# Nanobody substitutions against an archaeal HxlR-type protein

The target is an HTH hxlR-type domain-containing protein from Archaea.

Target sequence: MVPHSHGNGVCNCPIETSMVHIGRKWSINILRDLFSGRKRFKDFLDANPKLSTKMLSARLKELERDRFIEKKVVSTTPLIAEYGLTQKGRALDRILYELSVFSINHCCDEVGRLTPAQKEKALSEVREMLGL

Starting nanobody, numbered sequentially along the chain: QVQLQESGGGLVQPGGSLRLSCAASGSIFYSSHVGWYRQAPGKQREPVAISTSDGSTEYAEPVKGRFTISRDNAQNKVYLQMNSLKPEDTAVYYCWLLSQLSPKRSWGQGTQVTVSS

A model of the two together, with the target as the first chain:
């Protein structure tokens, strides 16, 4: 629940405000997938095996309403829609990068035994996906 | 480009075991779903097992309790331990990888498993 901030020109807590939009289950995963080049409804299901069609549909509608993504009909016979990041959605690139930095440096050693070189290669691949 | 190479297939008696291995080169496994499909003669390619990037595993019903998928992210390998093998498990087994960092799915060349007395 985020209060309106327009009354006096002061934003509420910036971290909480961001989390209202991207902190819903699956929202950041779908945004990540768009950065990776996934565009179609089926692509998101394939990338996220535990994601249901009902949940995906709801999250895509919310992200579109909040102007993080846009939907484009690319064929009407058969009906084919593709999703893409808006400029607002694209602005999440560095947030996704820093989440990956934290995870790779502090969370993965428990299971993966990654060497420093492997960590840097993983981060390089994340930067490439994000266009950084 | 990720390249995938399977090994460990062969001929085995019913009730026997095999361990398939798949080595990925040219990329880091860490943020990928990896798994195994199989294709029996005259049949469509079907899923066998998946190891998702978050550490979860899932299995097709015919192999549950008999097959175990595992992965070694540090060595870029995925394995399929196949126990209690049956003649109906005879197929070409394909390793596959789906990176969450790009849309491109990669496939191996396949390794033959034959379960026969």
């Amino acid at each position: 629940m985020v209060p309106h901030s327009h009354g006096n020109g002061v934003c509420n807590c910036p971290i909480e405000t961001s989390m209202v939009h991207i902190g819903r289950k699956w929202s950041i995963n779908i945004l990540r997938d768009l950065f990776s080049g996934r565009k179609r409804f089926k692509d998101f299901l394939d990338a996220n095996p535990k994601l249901s069609t009902k949940m995906l549909s709801a999250r895509l509608k919310e992200l579109e309403r909040d102007r993080f993504i846009e939907k484009k009909v690319v064929s009407t016979t058969p009906l084919i829609a593709e999703y893409g990041l808006t400029q607002k959605g694209r602005a999440l690139d560095r947030i996704l990068y820093e989440l990956s930095v934290f995870s790779i440096n502090h969370c993965c050693d428990e299971v993966g035994r990654l060497t420093p070189a492997q960590k840097e290669k993983a981060l390089s691949e994340v930067r490439e996906m994000l266009g950084l | 480009q990720v390249q995938l190479q399977e090994s460990g297939g062969g001929l085995v008696q019913p009730g026997g075991s095999l361990r398939l291995s798949c080595a990925a080169s040219g990329s880091i496994f860490y943020s990928s779903h990896v798994g195994w499909y199989r294709q029996a003669p005259g049949k469509q390619r079907e899923p066998v097992a998946i190891s998702t990037s978050d550490g979860s595993t899932e299995y097709a019903e015919p192999v549950k309790g008999r097959f175990t998928i595992s992965r070694d992210n540090a060595q870029n390998k995925v394995y399929l331990q196949m126990n209690s093998l049956k003649p109906e498990d005879t197929a070409v087994y394909y390793c596959w990888l789906l990176s969450q960092l790009s849309p491109k799915r990669s496939w191996g060349q396949g390794t033959q498993v034959t379960v026969s007395s």

All structures and outcomes here are computed predictions, not measurements.

## CDR1 and CDR3 at the target's helices

The first candidate combines Y30->M in CDR1 with L98->P in CDR3. In the starting design, which serves as the baseline, Y30 rests on target L114 and L98 on target D46. Does the pair weaken binding?

Yes, it is predicted to. The model cannot place this nanobody reliably, so there are no new contacts to read. Losing the aromatic ring could be responsible, as could proline's restriction of the CDR3 backbone.

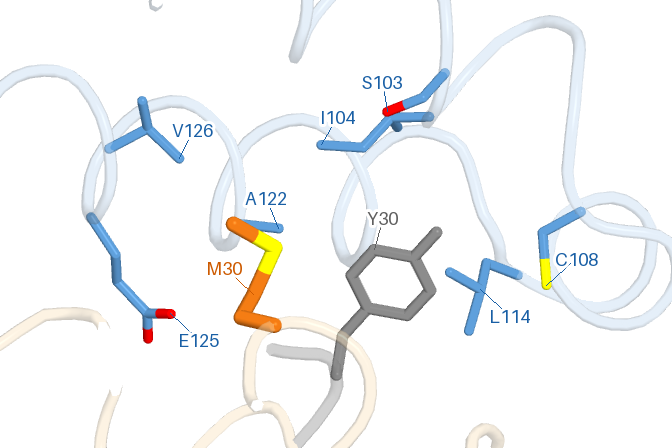
Y30->M near target I104, L114 and A122, with the old side chain gray, the new one orange and target residues blue. Throughout, dashed lines are the polar contacts of just the one model drawn; the text follows the consensus of the predictions, so the two can differ.

Y30->R and L98->F replace the same side chains, again beside target L114 and D46. Is this candidate better, worse or tied?

Far worse, by prediction, and with no dependable binding geometry. A charged arginine may suit the nonpolar target leucine poorly, or phenylalanine may crowd its site; the two effects cannot be separated.

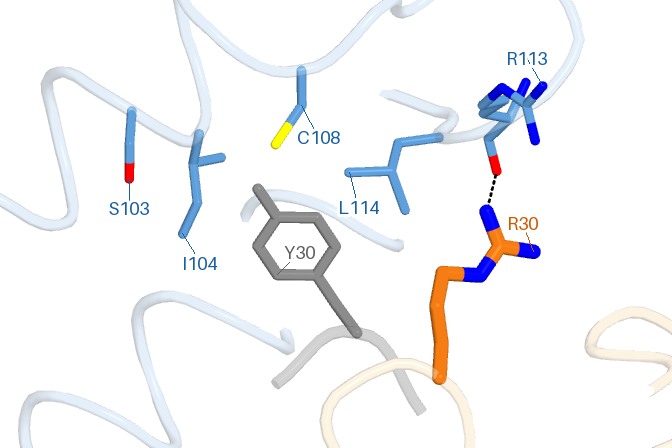
Y30->R near target I104, R113 and L114.

Next, Y30->H comes with L101->M. Binder Y30 touches target L114, while L101 in CDR3 lies against target E125, V126 and M129. Which way does affinity move?

Downward, the model predicts, so the starting design remains the baseline. No clear pose emerges to explain why. Histidine is smaller and more polar than tyrosine, and methionine more flexible than leucine; either might loosen the packing.

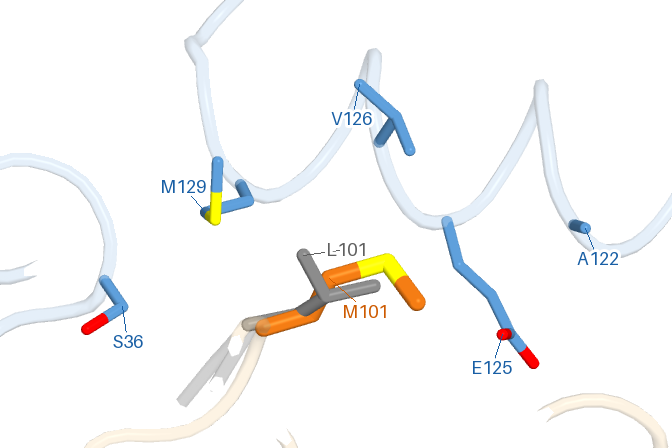
L101->M near target E125, V126 and M129.

S31->M changes a CDR1 serine that has no consistent target contact. Does it weaken binding?

No, it strengthens predicted binding, and M31 joins the baseline. The methionine reaches target A122, probably supplying nonpolar contact across a gap that serine is too short to span.

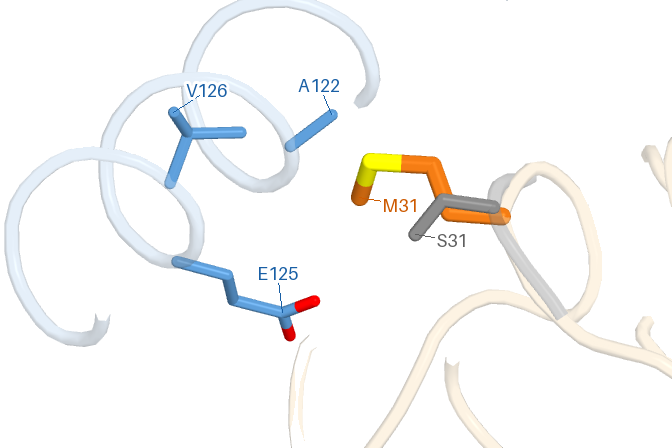
S31->M near target A122, E125 and V126.

Y30->W and H33->N both alter CDR1. Binder Y30 now touches target I104, E110 and L114; H33 lies against target A47 and P49 and hydrogen-bonds to the A47 backbone. Better, worse or a tie?

Worse, in the prediction. W30 meets target I104, C108, L114 and A122, while N33 keeps the hydrogen bond but loses the ring's packing. Among other shifts, binder D54 loses its salt bridge to target K50. Tryptophan's bulk may displace the nanobody, or asparagine may cover too little surface.

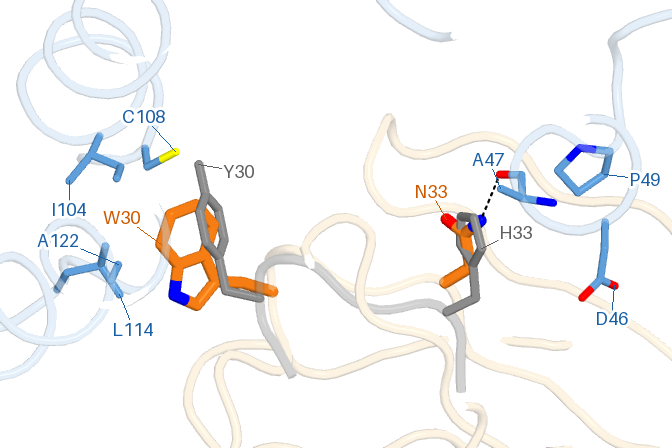
Y30->W and H33->N with target A47, P49, I104 and L114.

S99->Q lengthens a CDR3 residue whose backbone hydrogen-bonds to target R38. Where does affinity go?

Predicted affinity falls. Q99 keeps that bond, and its longer side chain adds no contact. Elsewhere, binder I28 and Q100 gain contacts, while framework A74 loses its backbone bond to target Q118. These mixed changes do not clearly explain the decline.

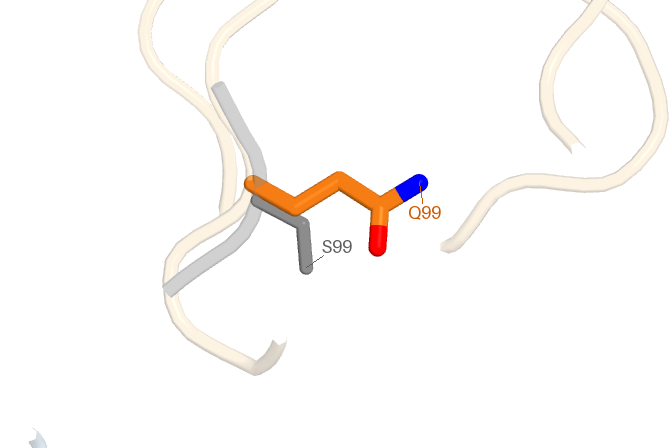
S99->Q, with no target residue close enough to be drawn.

L101->G removes the binder side chain lying against target E125, V126 and M129. Is binding weakened?

Yes, according to the model. G101 only grazes target S36 and M129, and neighbouring binder Q100 trades its hydrogen bonds to target R38 and A47 for one to S36. Lost hydrophobic packing and a floppier loop are likely causes.

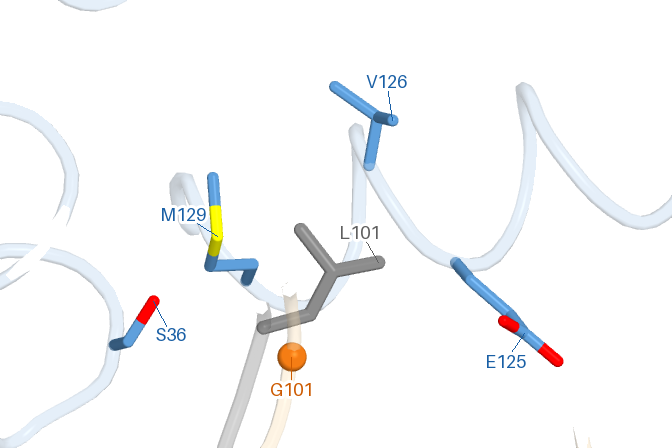
L101->G near target S36, E125, V126 and M129.

M31->K puts a positive charge on the CDR1 position that touches target A122. Does it rate as better, worse or tied?

Far worse in predicted binding, with no trustworthy pose. Although lysine is about as long as methionine and target E125 is nearby, burying a charge beside target A122 and V126 probably costs too much.

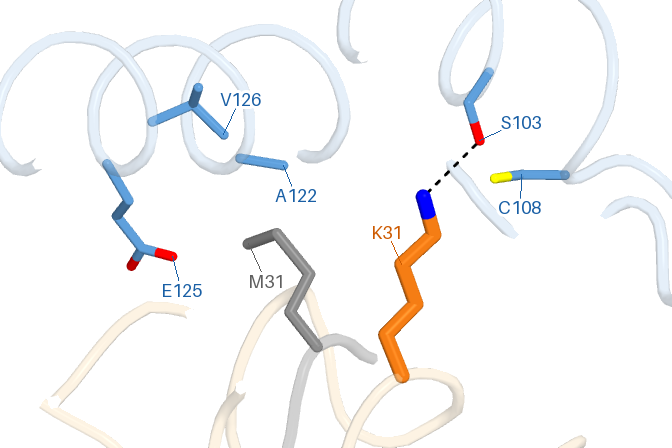
M31->K near target A122, E125 and V126.

## CDR2 and CDR3 at the target's loops

P103->T replaces a CDR3 proline nestled against target G37 and R38. In which direction does affinity shift?

Downward, as computed. T103 touches the same residues, so the contacts offer no explanation. Proline may help by holding the loop in a shape ready to bind.

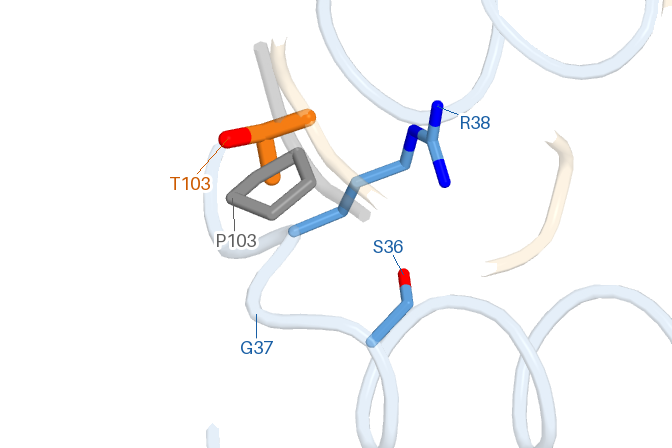
P103->T near target S36, G37 and R38.

S56->Y enlarges a CDR2 serine that hydrogen-bonds to target K50. Does this weaken binding?

No, predicted binding looks unaffected, and the baseline keeps serine. Y56 leans on target P49 and K50 instead of making the hydrogen bond, while other shifts include binder M31 losing contact with target A122. Gains and losses may roughly cancel.

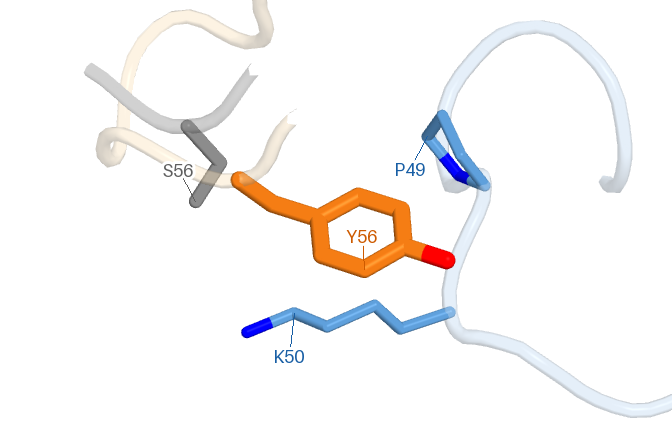
S56->Y beside target P49 and K50.

Q100->L changes a CDR3 glutamine that touches target R32, hydrogen-bonds to the backbone of target A47 and bonds through its own backbone to target R38. Better, worse or a tie?

Better, by prediction, and L100 is carried forward with M31. Leucine gives up both hydrogen bonds and sits against target R32 and A47. Binder R105 gains a salt bridge to target D46, and binder I28 reaches target E125. Leucine plausibly fits the alanine and the arginine's hydrocarbon stem without the cost of stripping water from an amide.

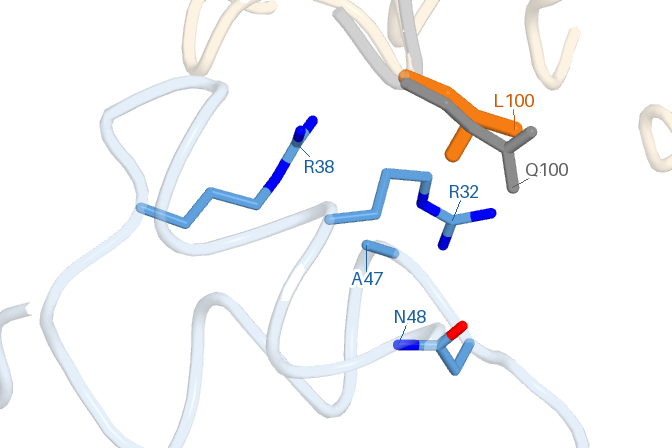
Q100->L near target R32, R38 and A47.

L100->Y swaps that leucine, with its contacts to target R32 and A47, for an aromatic residue. Which way does affinity go?

Down, in the model. Y100 still touches target R32 and recovers the backbone bond to R38, but the A47 contact and binder R105's salt bridge disappear. The ring may be too large for the arrangement that leucine allows.

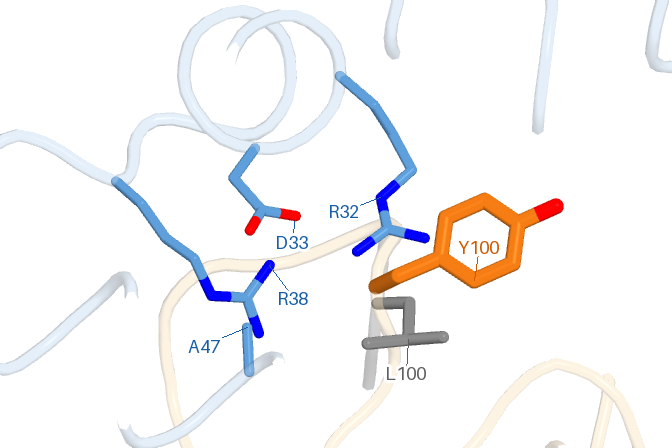
L100->Y near target R32, D33, R38 and A47.

## Across the target's helical face and loops

I28->F in CDR1 is paired with S56->D in CDR2. I28 lies along target K121, A122 and E125, and S56 hydrogen-bonds to target K50. Does the pair weaken binding?

No, modelled binding is about the same, and neither substitution is kept. F28 touches target A122 and E125 but not K121, while D56 forms a salt bridge with target K50. Both could be neutral, or one could offset the other.

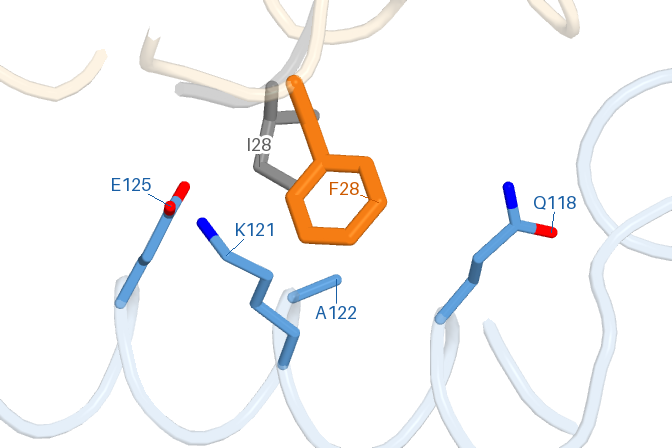
I28->F near target Q118, K121, A122 and E125.

Y30->F comes with T52->I in CDR2. In the current baseline, Y30 touches target L114 and T52 touches target P49. Is the candidate better, worse or tied?

It is predicted to be better, and both substitutions enter the baseline. F30 settles among target I104, V111, L114 and A122, and I52 stays on target P49. Each substitution removes a hydroxyl beside nonpolar surface, which may make burial easier. The new contacts belong to F30, but neither substitution is tested alone, so neither can take the credit.

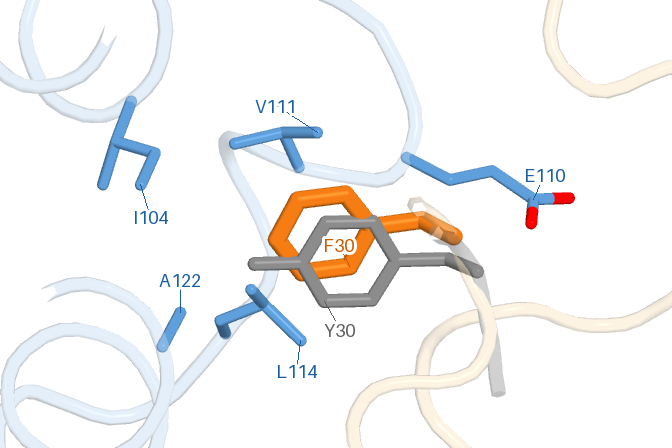
Y30->F near target I104, V111, L114 and A122.

I28->F now appears alone, replacing an isoleucine that touches target K121 and A122. Where does affinity move?

Nowhere much; the prediction stays put, and I28 remains. F28 adds contacts with target Q118 and E125, but an aromatic ring may gain little against such polar partners.

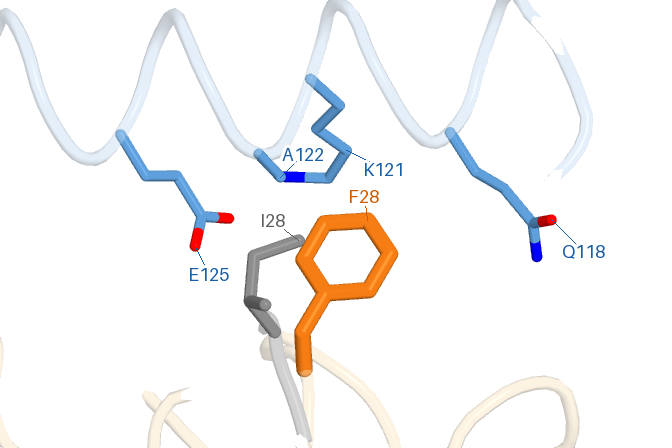
I28->F beside target Q118, K121, A122 and E125.

S56->D, also alone, replaces the serine hydrogen-bonded to target K50. Is binding any weaker?

No, it is expected to be much the same, and S56 stays. D56 contacts target K50 and forms a salt bridge with it. The attraction may only repay the cost of partly dehydrating the two charges.

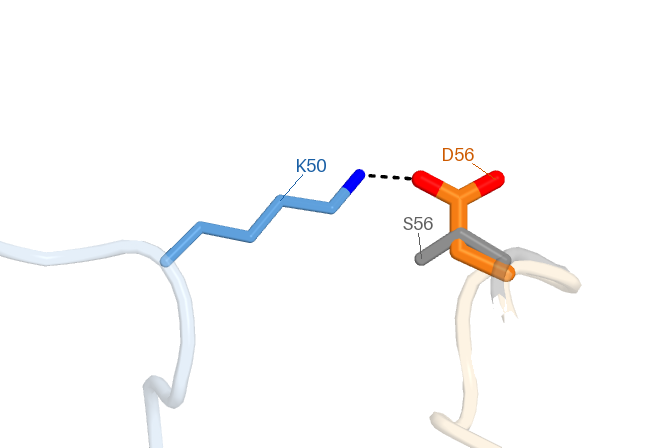
S56->D beside target K50.

S102->R changes a CDR3 serine whose backbone hydrogen-bonds to target R38. Better, worse or a tie?

A predicted tie, leaving the baseline unchanged. R102 keeps the backbone bond, and its binder neighbours pick up contacts with target R38 and V126. The arginine side chain finds no steady partner, which may be why it matters little.

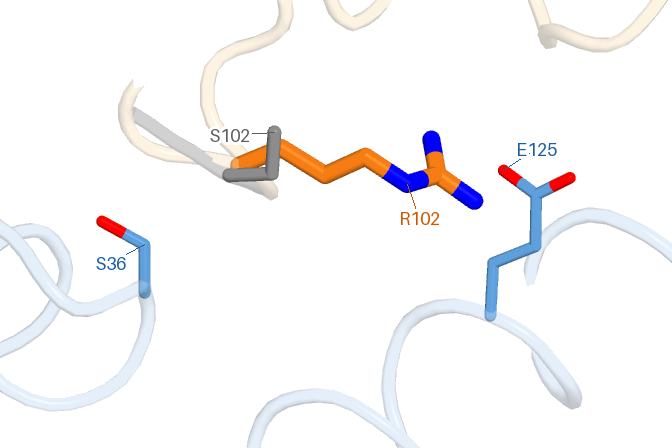
S102->R near target S36 and E125.

## The whole interface

The best design carries Y30->F, S31->M, T52->I and Q100->L. It has a confidently modelled interface and is predicted to bind far better than the starting nanobody.

Final sequence: QVQLQESGGGLVQPGGSLRLSCAASGSIFFMSHVGWYRQAPGKQREPVAISISDGSTEYAEPVKGRFTISRDNAQNKVYLQMNSLKPEDTAVYYCWLLSLLSPKRSWGQGTQVTVSS

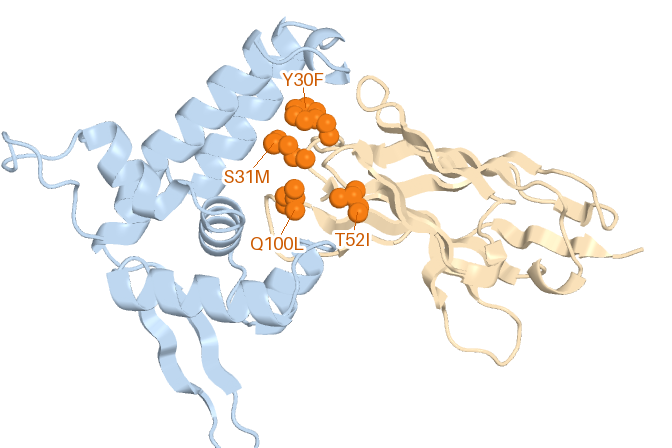
The final complex, with the target pale blue, the binder pale orange and side chains that differ from the start as orange spheres.

The predictions favor nonpolar side chains of fitting size. On the target's helical face, that means binder M31 against target A122 and V126, and binder L101 against target E125 and M129. Beside target R32 and A47, binder position 100 does better with leucine than with glutamine or tyrosine. Binder F30, in the hydrophobic patch around target L114, and I52, on target P49, are favored as a pair.

The favored design also retains binder H33 against target A47 and P49, P103 against target G37, and backbone bonds from S99 and S102 to target R38. Salt bridges join binder D54 to target K50 and binder R105 to target D46. Binder positions 28, 56 and 102 tolerate the substitutions tried, without predicted benefit from extra contacts.

In the binder, the predictions argue most strongly against lysine at 31 and the R30/F98 pair. They also disfavor glutamine at 99, glycine at 101 and threonine at 103. Methionine, histidine and tryptophan at 30 each appear only in a losing pair, so their individual effects remain open.